Scientist: The target is a translation initiation inhibitor from Rhizobiaceae, with this sequence: MIKHLNPASMPTPVAPVYAQISIAPAGAFAFIAGQVAIDADGWLLGKDDHRLQAEQCFRNLKDALDALGVGTKHIVRMGLHVVRHRDELVATIFEAGHAVFGQSWPVCASIFLGVERLGHADWLVEIDAIVSLPTDFDAPRISG

The starting minibinder is: DYYDKFREYLDRGNNSPLALFLFAILHVLNGETVDEALEFVDEAVEHGASESDAEAYREILESYRDR

Co-folded model of the target and the binder:
Amino acid sequence: MIKHLNPASMPTPVAPVYAQISIAPAGAFAFIAGQVAIDADGWLLGKDDHRLQAEQCFRNLKDALDALGVGTKHIVRMGLHVVRHRDELVATIFEAGHAVFGQSWPVCASIFLGVERLGHADWLVEIDAIVSLPTDFDAPRISG
Amino acid sequence: DYYDKFREYLDRGNNSPLALFLFAILHVLNGETVDEALEFVDEAVEHGASESDAEAYREILESYRDR
Repeated sequence: MIKHLNPASMPTPVAPVYAQISIAPAGAFAFIAGQVAIDADGWLLGKDDHRLQAEQCFRNLKDALDALGVGTKHIVRMGLHVVRHRDELVATIFEAGHAVFGQSWPVCASIFLGVERLGHADWLVEIDAIVSLPTDFDAPRISG
Repeated sequence: DYYDKFREYLDRGNNSPLALFLFAILHVLNGETVDEALEFVDEAVEHGASESDAEAYREILESYRDR
């Protein structure tokens, strides 16, 4: 069972959108590669648009969770990487994530970084995650 | 639910400008009014947020009025 903690000995999170500590039991983990705003056909969605790119990143993350047969409650860590970050983009990315996950936003240990550049010049947002698999996990049959 | 837990977080006095801005967004996503959400942005300014940051969040919130 995954536990998310905000110990009294640590600062209170600046907003309740992440946890100070996430604890997973011993077991299998899935490491989800950084998702960029590339759709199923290999096209970039939302060129020059952080909001559209963030939404597509979260949709690709959701597709990965669906392939594993798990939900966001199994995410123990999430990394958010943003090119040309500005303070208002925190709300933009949060709103995009809520458009995809709704009430299931993953409140877990996370980082949010402004970065100089991602793997290609047009990528503005990249989101990765680490998933703790349940003890009764039965690996999905992934085509291809 | 997550909206209720976020509200409880604020009610305990954890009302930094960032928390207030994000709650304003969550408020309209939860189906509540833009006018109420703008009150949380005003409160963020009272707690030290810059007016330029607040204006960016107001712009996002105003986009929800016709949804």

Colleague: All structures and outcomes here are computed predictions, with no experimental measurement behind them.

Scientist: The first mutant is A to V at position 56, in the binder's fourth helix, where alanine rests against target E88. True or false: predicted binding changes very little.

Colleague: True. Valine touches the same glutamate, and its extra bulk finds no new partner. The starting design remains the parent sequence.

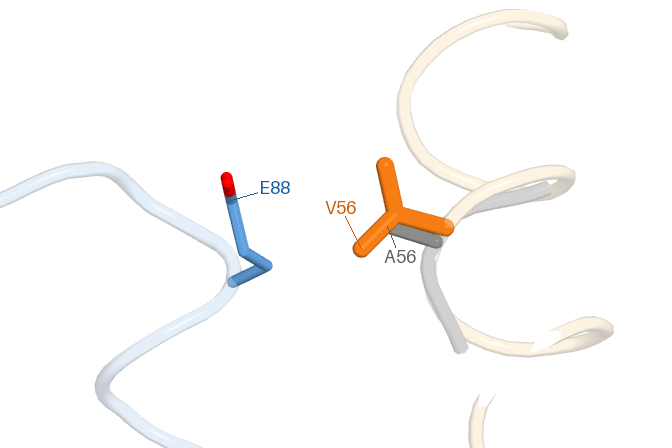
A to V at position 56 beside target E88, with the old side chain gray, the new one orange and the target blue. Each close-up shows one of several predicted models, with close polar atoms joined by dashes; the discussion ignores those that don't recur across predictions.

Scientist: Would Y to V at position 2 make the binder better? This first-helix tyrosine lies against target F94, Q103, W105 and V107, and its backbone hydrogen-bonds to Q103.

Colleague: Probably not; it looks unchanged, so tyrosine stays. Valine keeps target F94 and Q103 but loses W105 and V107. New contacts, including binder K5 against target V107, may compensate.

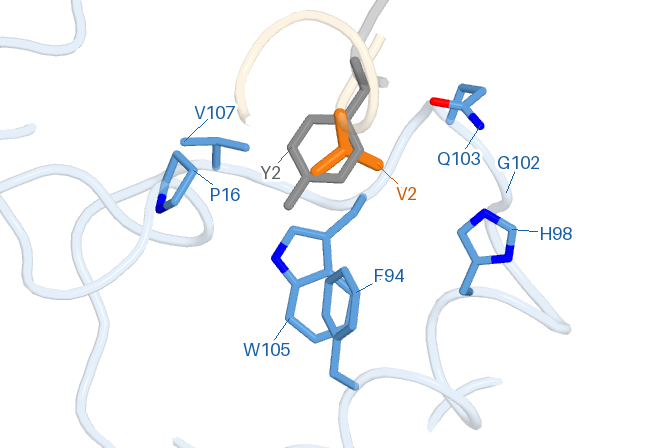
Y to V at position 2, with target F94, Q103, W105 and V107.

Scientist: Does A to S at position 56, again next to target E88, raise, lower or preserve binding?

Colleague: It is predicted to preserve it. Serine meets that glutamate as alanine and valine do, suggesting little preference among these small side chains. Alanine stays.

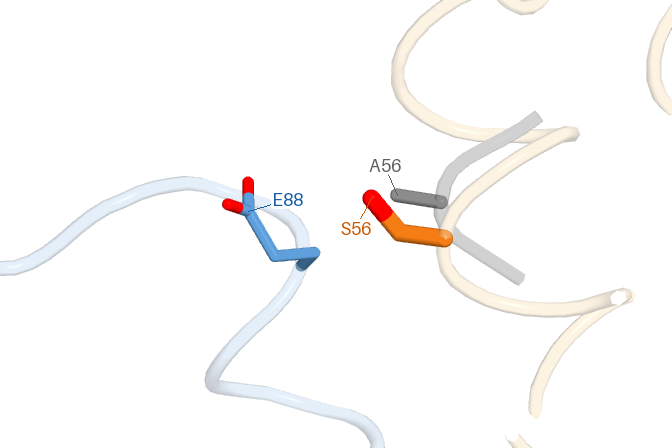
A to S at position 56, with target E88.

Scientist: Next come F to Y at position 6, A to S at position 19 and I to V at position 25. On the target, the phenylalanine touches P16, the alanine A15, and the isoleucine A91, F94 and E95. True or false: predicted binding hardly moves.

Colleague: False; it deteriorates, and the parent sequence stands. This mutant cannot be placed reliably on the target. Adding hydroxyls and trimming a side chain might disturb nonpolar packing, but no single substitution can be blamed.

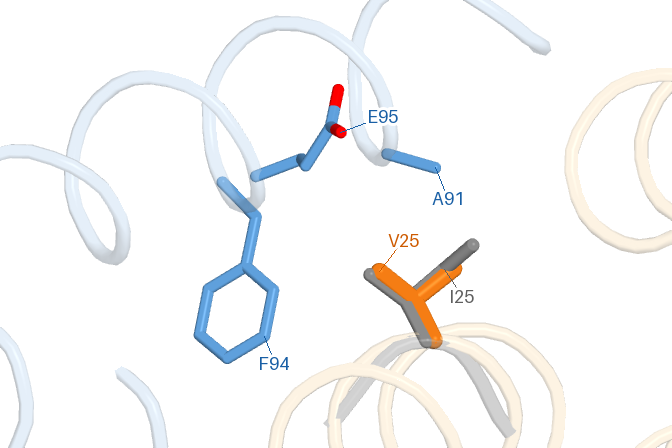
I to V at position 25, with target A91, F94 and E95.

Scientist: Would Y to F at position 2, Y to W at position 9 and S to T at position 16 help? Binder Y2 sits by target F94 and W105. Binder Y9 covers target T12, A15 and P16 and hydrogen-bonds to the P13 backbone, while the loop serine bonds to target V14's backbone.

Colleague: Probably, yes, and all three enter the parent sequence. Phenylalanine and threonine keep their predecessors' contacts. Tryptophan trades the hydrogen bond for packing against target P13. Its broad ring may suit this proline-rich loop, though its contribution isn't isolated.

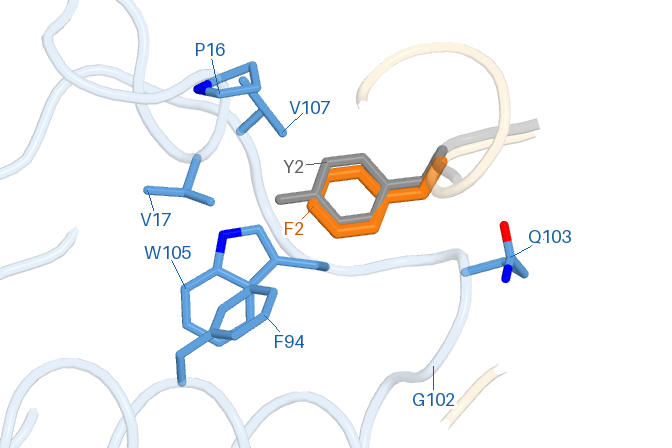
Y to F at position 2, with target F94, Q103, W105 and V107.

Scientist: I to K at position 60 replaces a fourth-helix residue that only grazes target T92. Does binding rise, fall or hold?

Colleague: It rises in the prediction, and lysine is carried forward. It lies along target E95 and forms a salt bridge with it. A long, positive side chain probably suits this acidic spot better than isoleucine does.

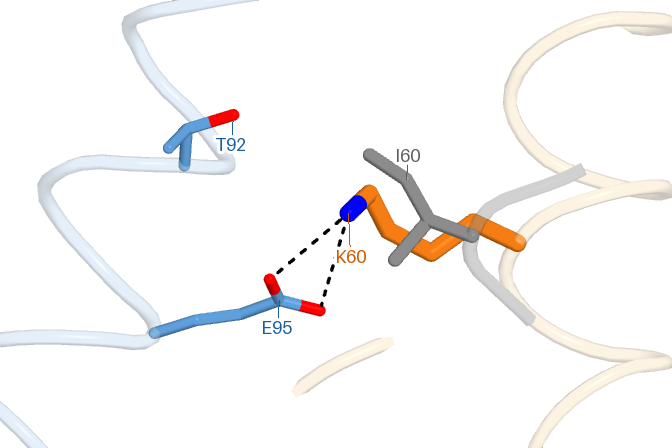
I to K at position 60, with target T92 and E95.

Scientist: A to V at position 19 enlarges a second-helix residue facing target A15. True or false: this makes little difference.

Colleague: False; predicted binding deteriorates sharply, so alanine stays. Valine still meets target A15, but binder T16 and L18 lose target V14, and binder L22 loses target V17. The branched side chain seems to wedge the target loop away.

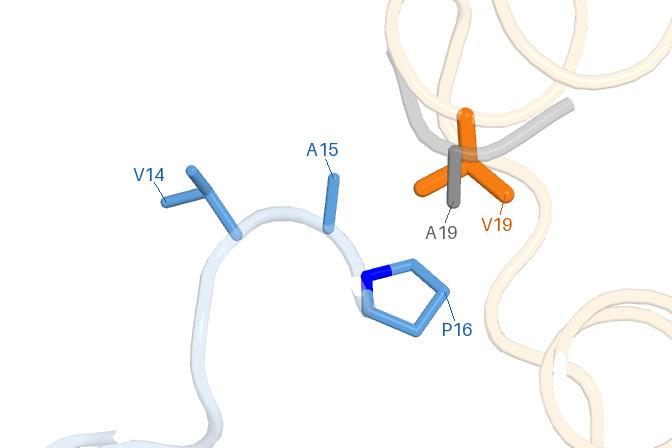
A to V at position 19, with target V14, A15 and P16.

Scientist: Would R to Q at position 12 improve things? This first-helix arginine has no lasting contact with the target.

Colleague: Probably not; it looks unchanged. Glutamine finds no steady partner either, which may be why the lost charge matters little. Arginine stays.

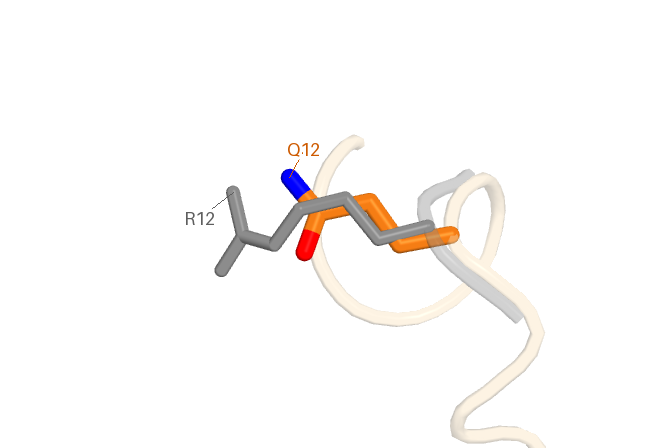
R to Q at position 12, with no target residue near enough to draw.

Scientist: Take N to D at position 14 with L to Y at position 29. The loop asparagine brushes target T12, and the second-helix leucine rests on target H98. Is binding raised, lowered or preserved?

Colleague: Lowered, as modelled, and neither is kept. Aspartate remains peripheral. Tyrosine keeps target H98 and hydrogen-bonds to E95, but binder K60 stops packing against that glutamate and binder L26 loses target F94. The larger ring may crowd its neighbours, although the added charge could also contribute.

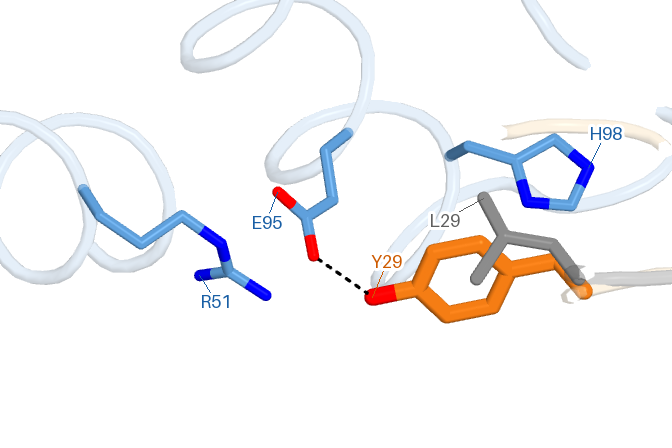
L to Y at position 29, with target R51, E95 and H98.

Scientist: Now F to Y at position 2, W to Y at position 9 and I to G at position 25. The rings cover the target's F94 patch and proline-rich loop respectively, and the isoleucine touches target E95. True or false: predicted binding stays much the same.

Colleague: False; it falls steeply, and the parent sequence is retained. Both tyrosines hydrogen-bond to the target loop's backbone, but glycine scarcely reaches target E95, and binder L26 loses target F94. Since the tyrosines restore starting residues, I suspect glycine, which removes packing and tends to destabilize helices. The reversions may cost something too.

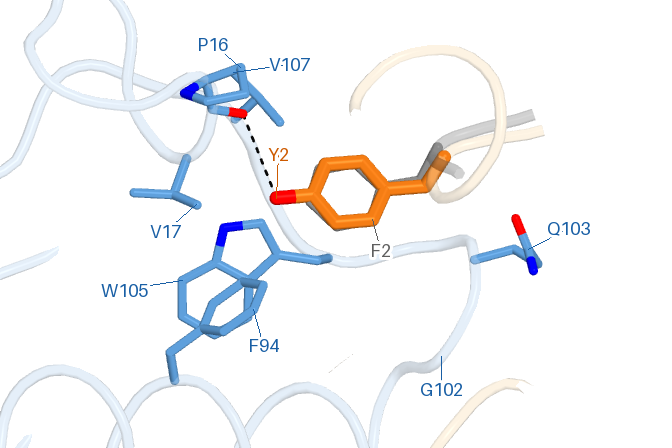
F to Y at position 2, with target P16, F94, Q103 and V107.

Scientist: Would F to L at position 21 make a better binder? That second-helix ring has no steady target contact.

Colleague: Probably, yes, and leucine joins the parent sequence. It makes no steady contact itself, though binder I25 regains target F94. The helix may settle differently, but the contacts don't fully explain the gain.

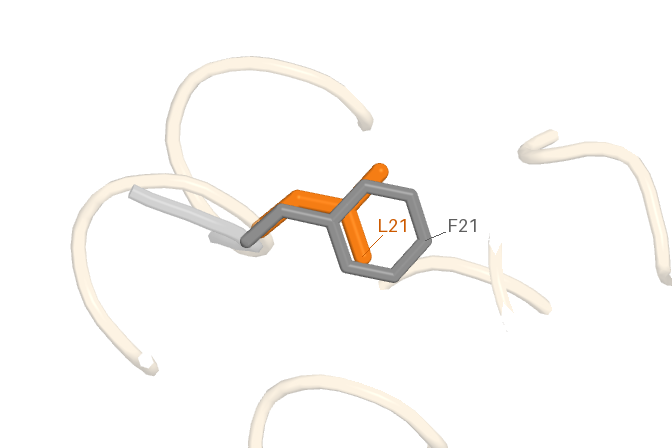
F to L at position 21, with no target residue near enough to draw.

Scientist: Consider W to D at position 9, D to H at position 53 and K to L at position 60. The tryptophan spans target T12, P13, A15 and P16, and the aspartate sits near target D87. The lysine touches target A91, hydrogen-bonds to T92 and pairs with E95. Does binding go up, go down or hold?

Colleague: It is predicted to go far down, so none is kept. On the target, aspartate retains only P16, histidine rests against D87, and leucine has no steady partner. Losing both the broad ring and the salt bridge is the likely cause, though their shares are unknown.

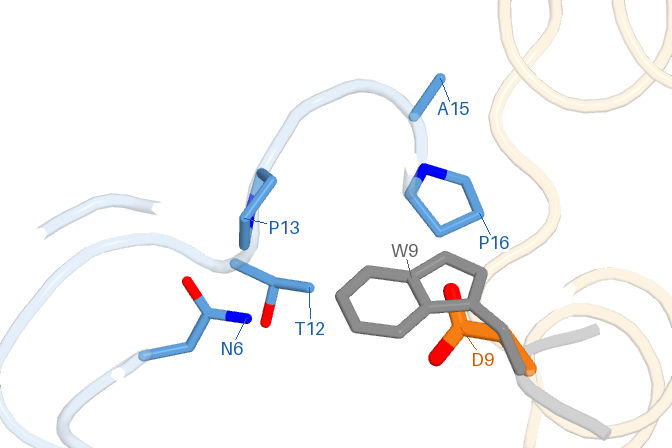
W to D at position 9, with target T12, P13, A15 and P16.

Scientist: F to T at position 2 and K to Y at position 60 replace the ring against target F94 and W105 and the lysine paired with target E95. True or false: the effect is small.

Colleague: False; computed binding is far worse, and the parent sequence stays. No reliable bound arrangement emerges, so there are no contacts to interpret. Valine is tolerated at position 2 in the starting design, so losing the ring may not be the whole explanation.

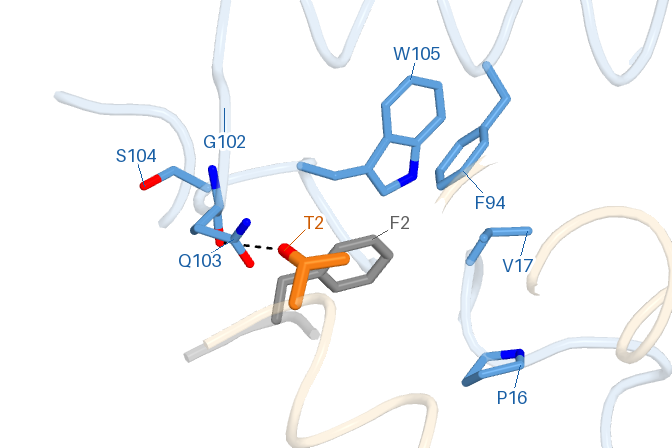
F to T at position 2, with target F94, Q103 and W105.

Scientist: Would D to E at position 53 help? This fourth-helix aspartate lies close to target D87, which is also negative.

Colleague: Probably not; the prediction is about the same. Glutamate is longer but leaves the like charges close together. Aspartate stays.

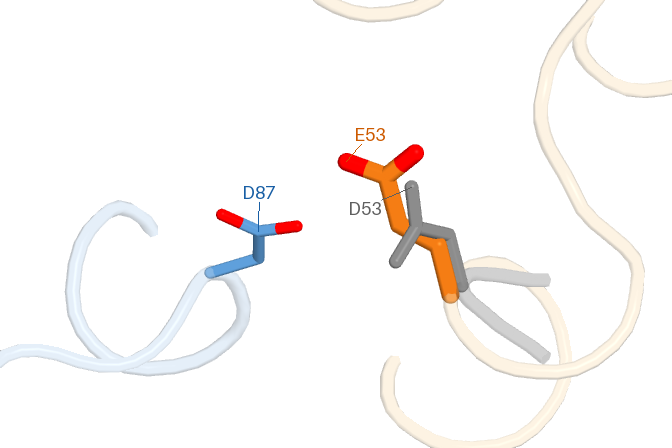
D to E at position 53, with target D87.

Scientist: And D to K at position 53, reversing the charge beside target D87: does it raise, lower or preserve binding?

Colleague: It preserves predicted binding and isn't adopted. Lysine forms a salt bridge with target D87, yet gains nothing evident. Perhaps the cost of shedding water and restraining a flexible side chain offsets the attraction.

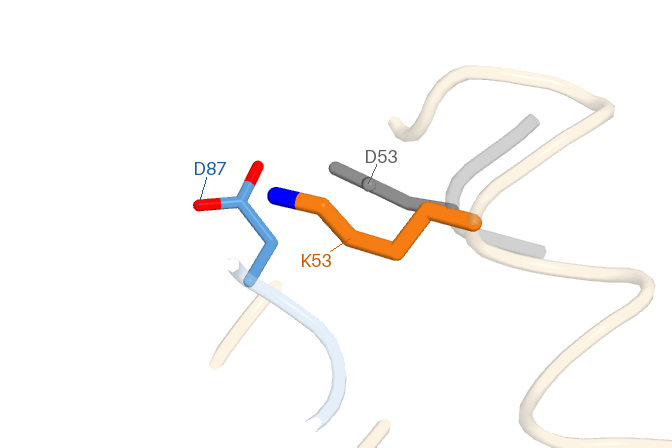
D to K at position 53, with target D87.

Scientist: F to Q at position 6 replaces a first-helix ring lying on target P16. True or false: binding changes very little.

Colleague: False; it is expected to weaken greatly, so phenylalanine stays. Glutamine still touches that proline and even hydrogen-bonds to its backbone, but binder W9 loses target A15. The polar bond apparently cannot replace an aromatic face against proline.

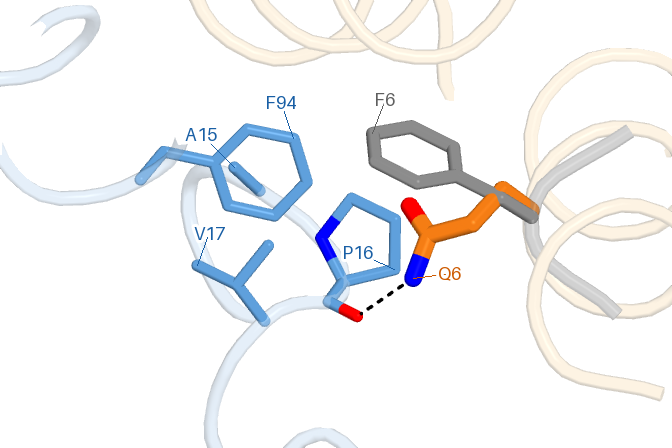
F to Q at position 6, with target A15, P16, V17 and F94.

Scientist: Would D to T at position 53 with S to G at position 63 be an improvement? The aspartate neighbours target D87, while the serine, in the same helix, has no steady target partner.

Colleague: Probably, yes, and both enter the parent sequence. Threonine touches and hydrogen-bonds to target D87, while glycine makes no steady contact. Binder L22 and I25 gain target A91, and binder A56 regains target E88, though binder I25 loses target F94. Charge relief alone seems insufficient, given the lysine result. Threonine may fit better, or glycine may shift the helix.

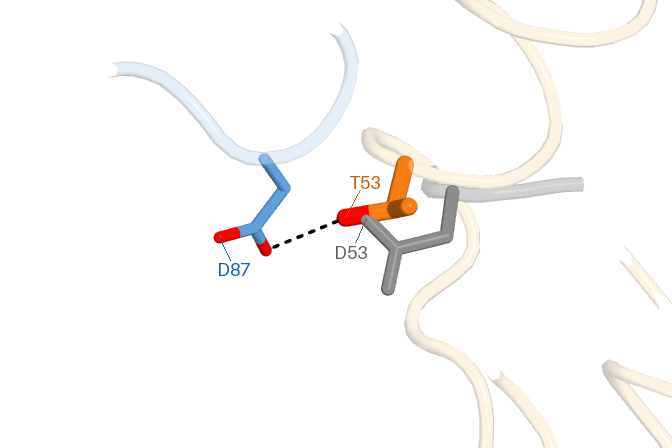
D to T at position 53, with target D87.

Scientist: Take F to H at position 2 with L to Y at position 29. The phenylalanine contacts target F94, Q103, W105 and V107, and the leucine target E95 and H98. Does binding rise, fall or hold?

Colleague: It falls a long way in the prediction, and neither is kept. Histidine adds hydrogen bonds to target H98 and the P16 backbone, and tyrosine adds one to target R51, but binder T53 loses target D87. Burying polar groups may cost more than those bonds return. Both mutants with tyrosine at position 29 fare worse, though neither isolates it.

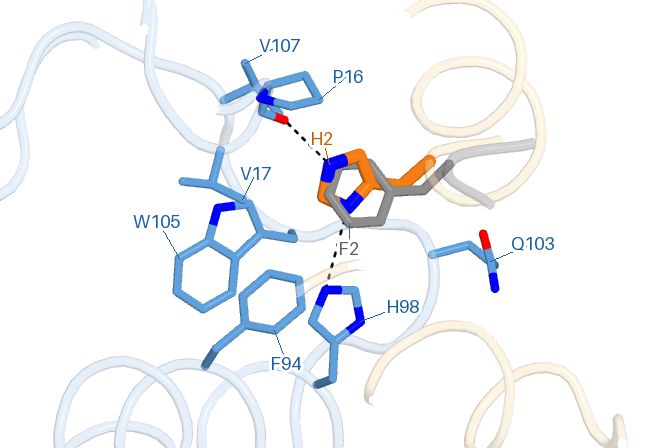
F to H at position 2, with target P16, F94, H98 and W105.

Scientist: Which design comes out best overall?

Colleague: The one carrying binder F2, W9, T16, L21, T53, K60 and G63, which is predicted to bind far better than the start, with a confidently modelled interface: DFYDKFREWLDRGNNTPLALLLFAILHVLNGETVDEALEFVDEAVEHGASESTAEAYREKLEGYRDR

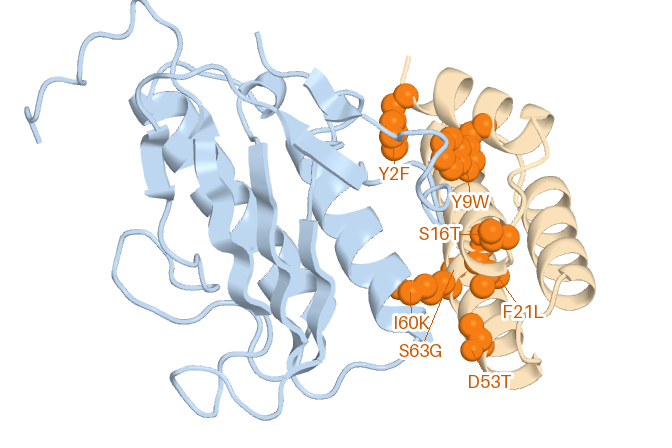
The final complex, with the target pale blue, the binder pale orange and side chains that differ from the start as orange spheres.

Scientist: So what does this target want from a binder?

Colleague: Along the target's proline-rich loop, the predictions favor aromatic rings at binder positions 6 and 9, a small alanine at 19, and a hydroxyl side chain at 16 to bond with the target backbone. Phenylalanine at binder position 2 covers target F94, W105 and V107, although tyrosine and valine perform alike there in the starting design. Nonpolar binder residues 22, 25, 26 and 29 line the target helix from V90 to H98, with leucine preferred to phenylalanine at nearby binder position 21.

On the acidic side, they favor lysine at binder position 60 to pair with target E95. Threonine at 53 is favored in company with glycine at 63, while binder positions 12 and 56 tolerate the substitutions tried.

They argue against extra bulk at position 19 and glutamine at 6 and, less certainly because the substitutions come in groups, against aspartate at 9, glycine at 25 and tyrosine at 29. Above all, they favor keeping the close packing intact, since an added hydrogen bond or salt bridge does not by itself ensure better predicted binding.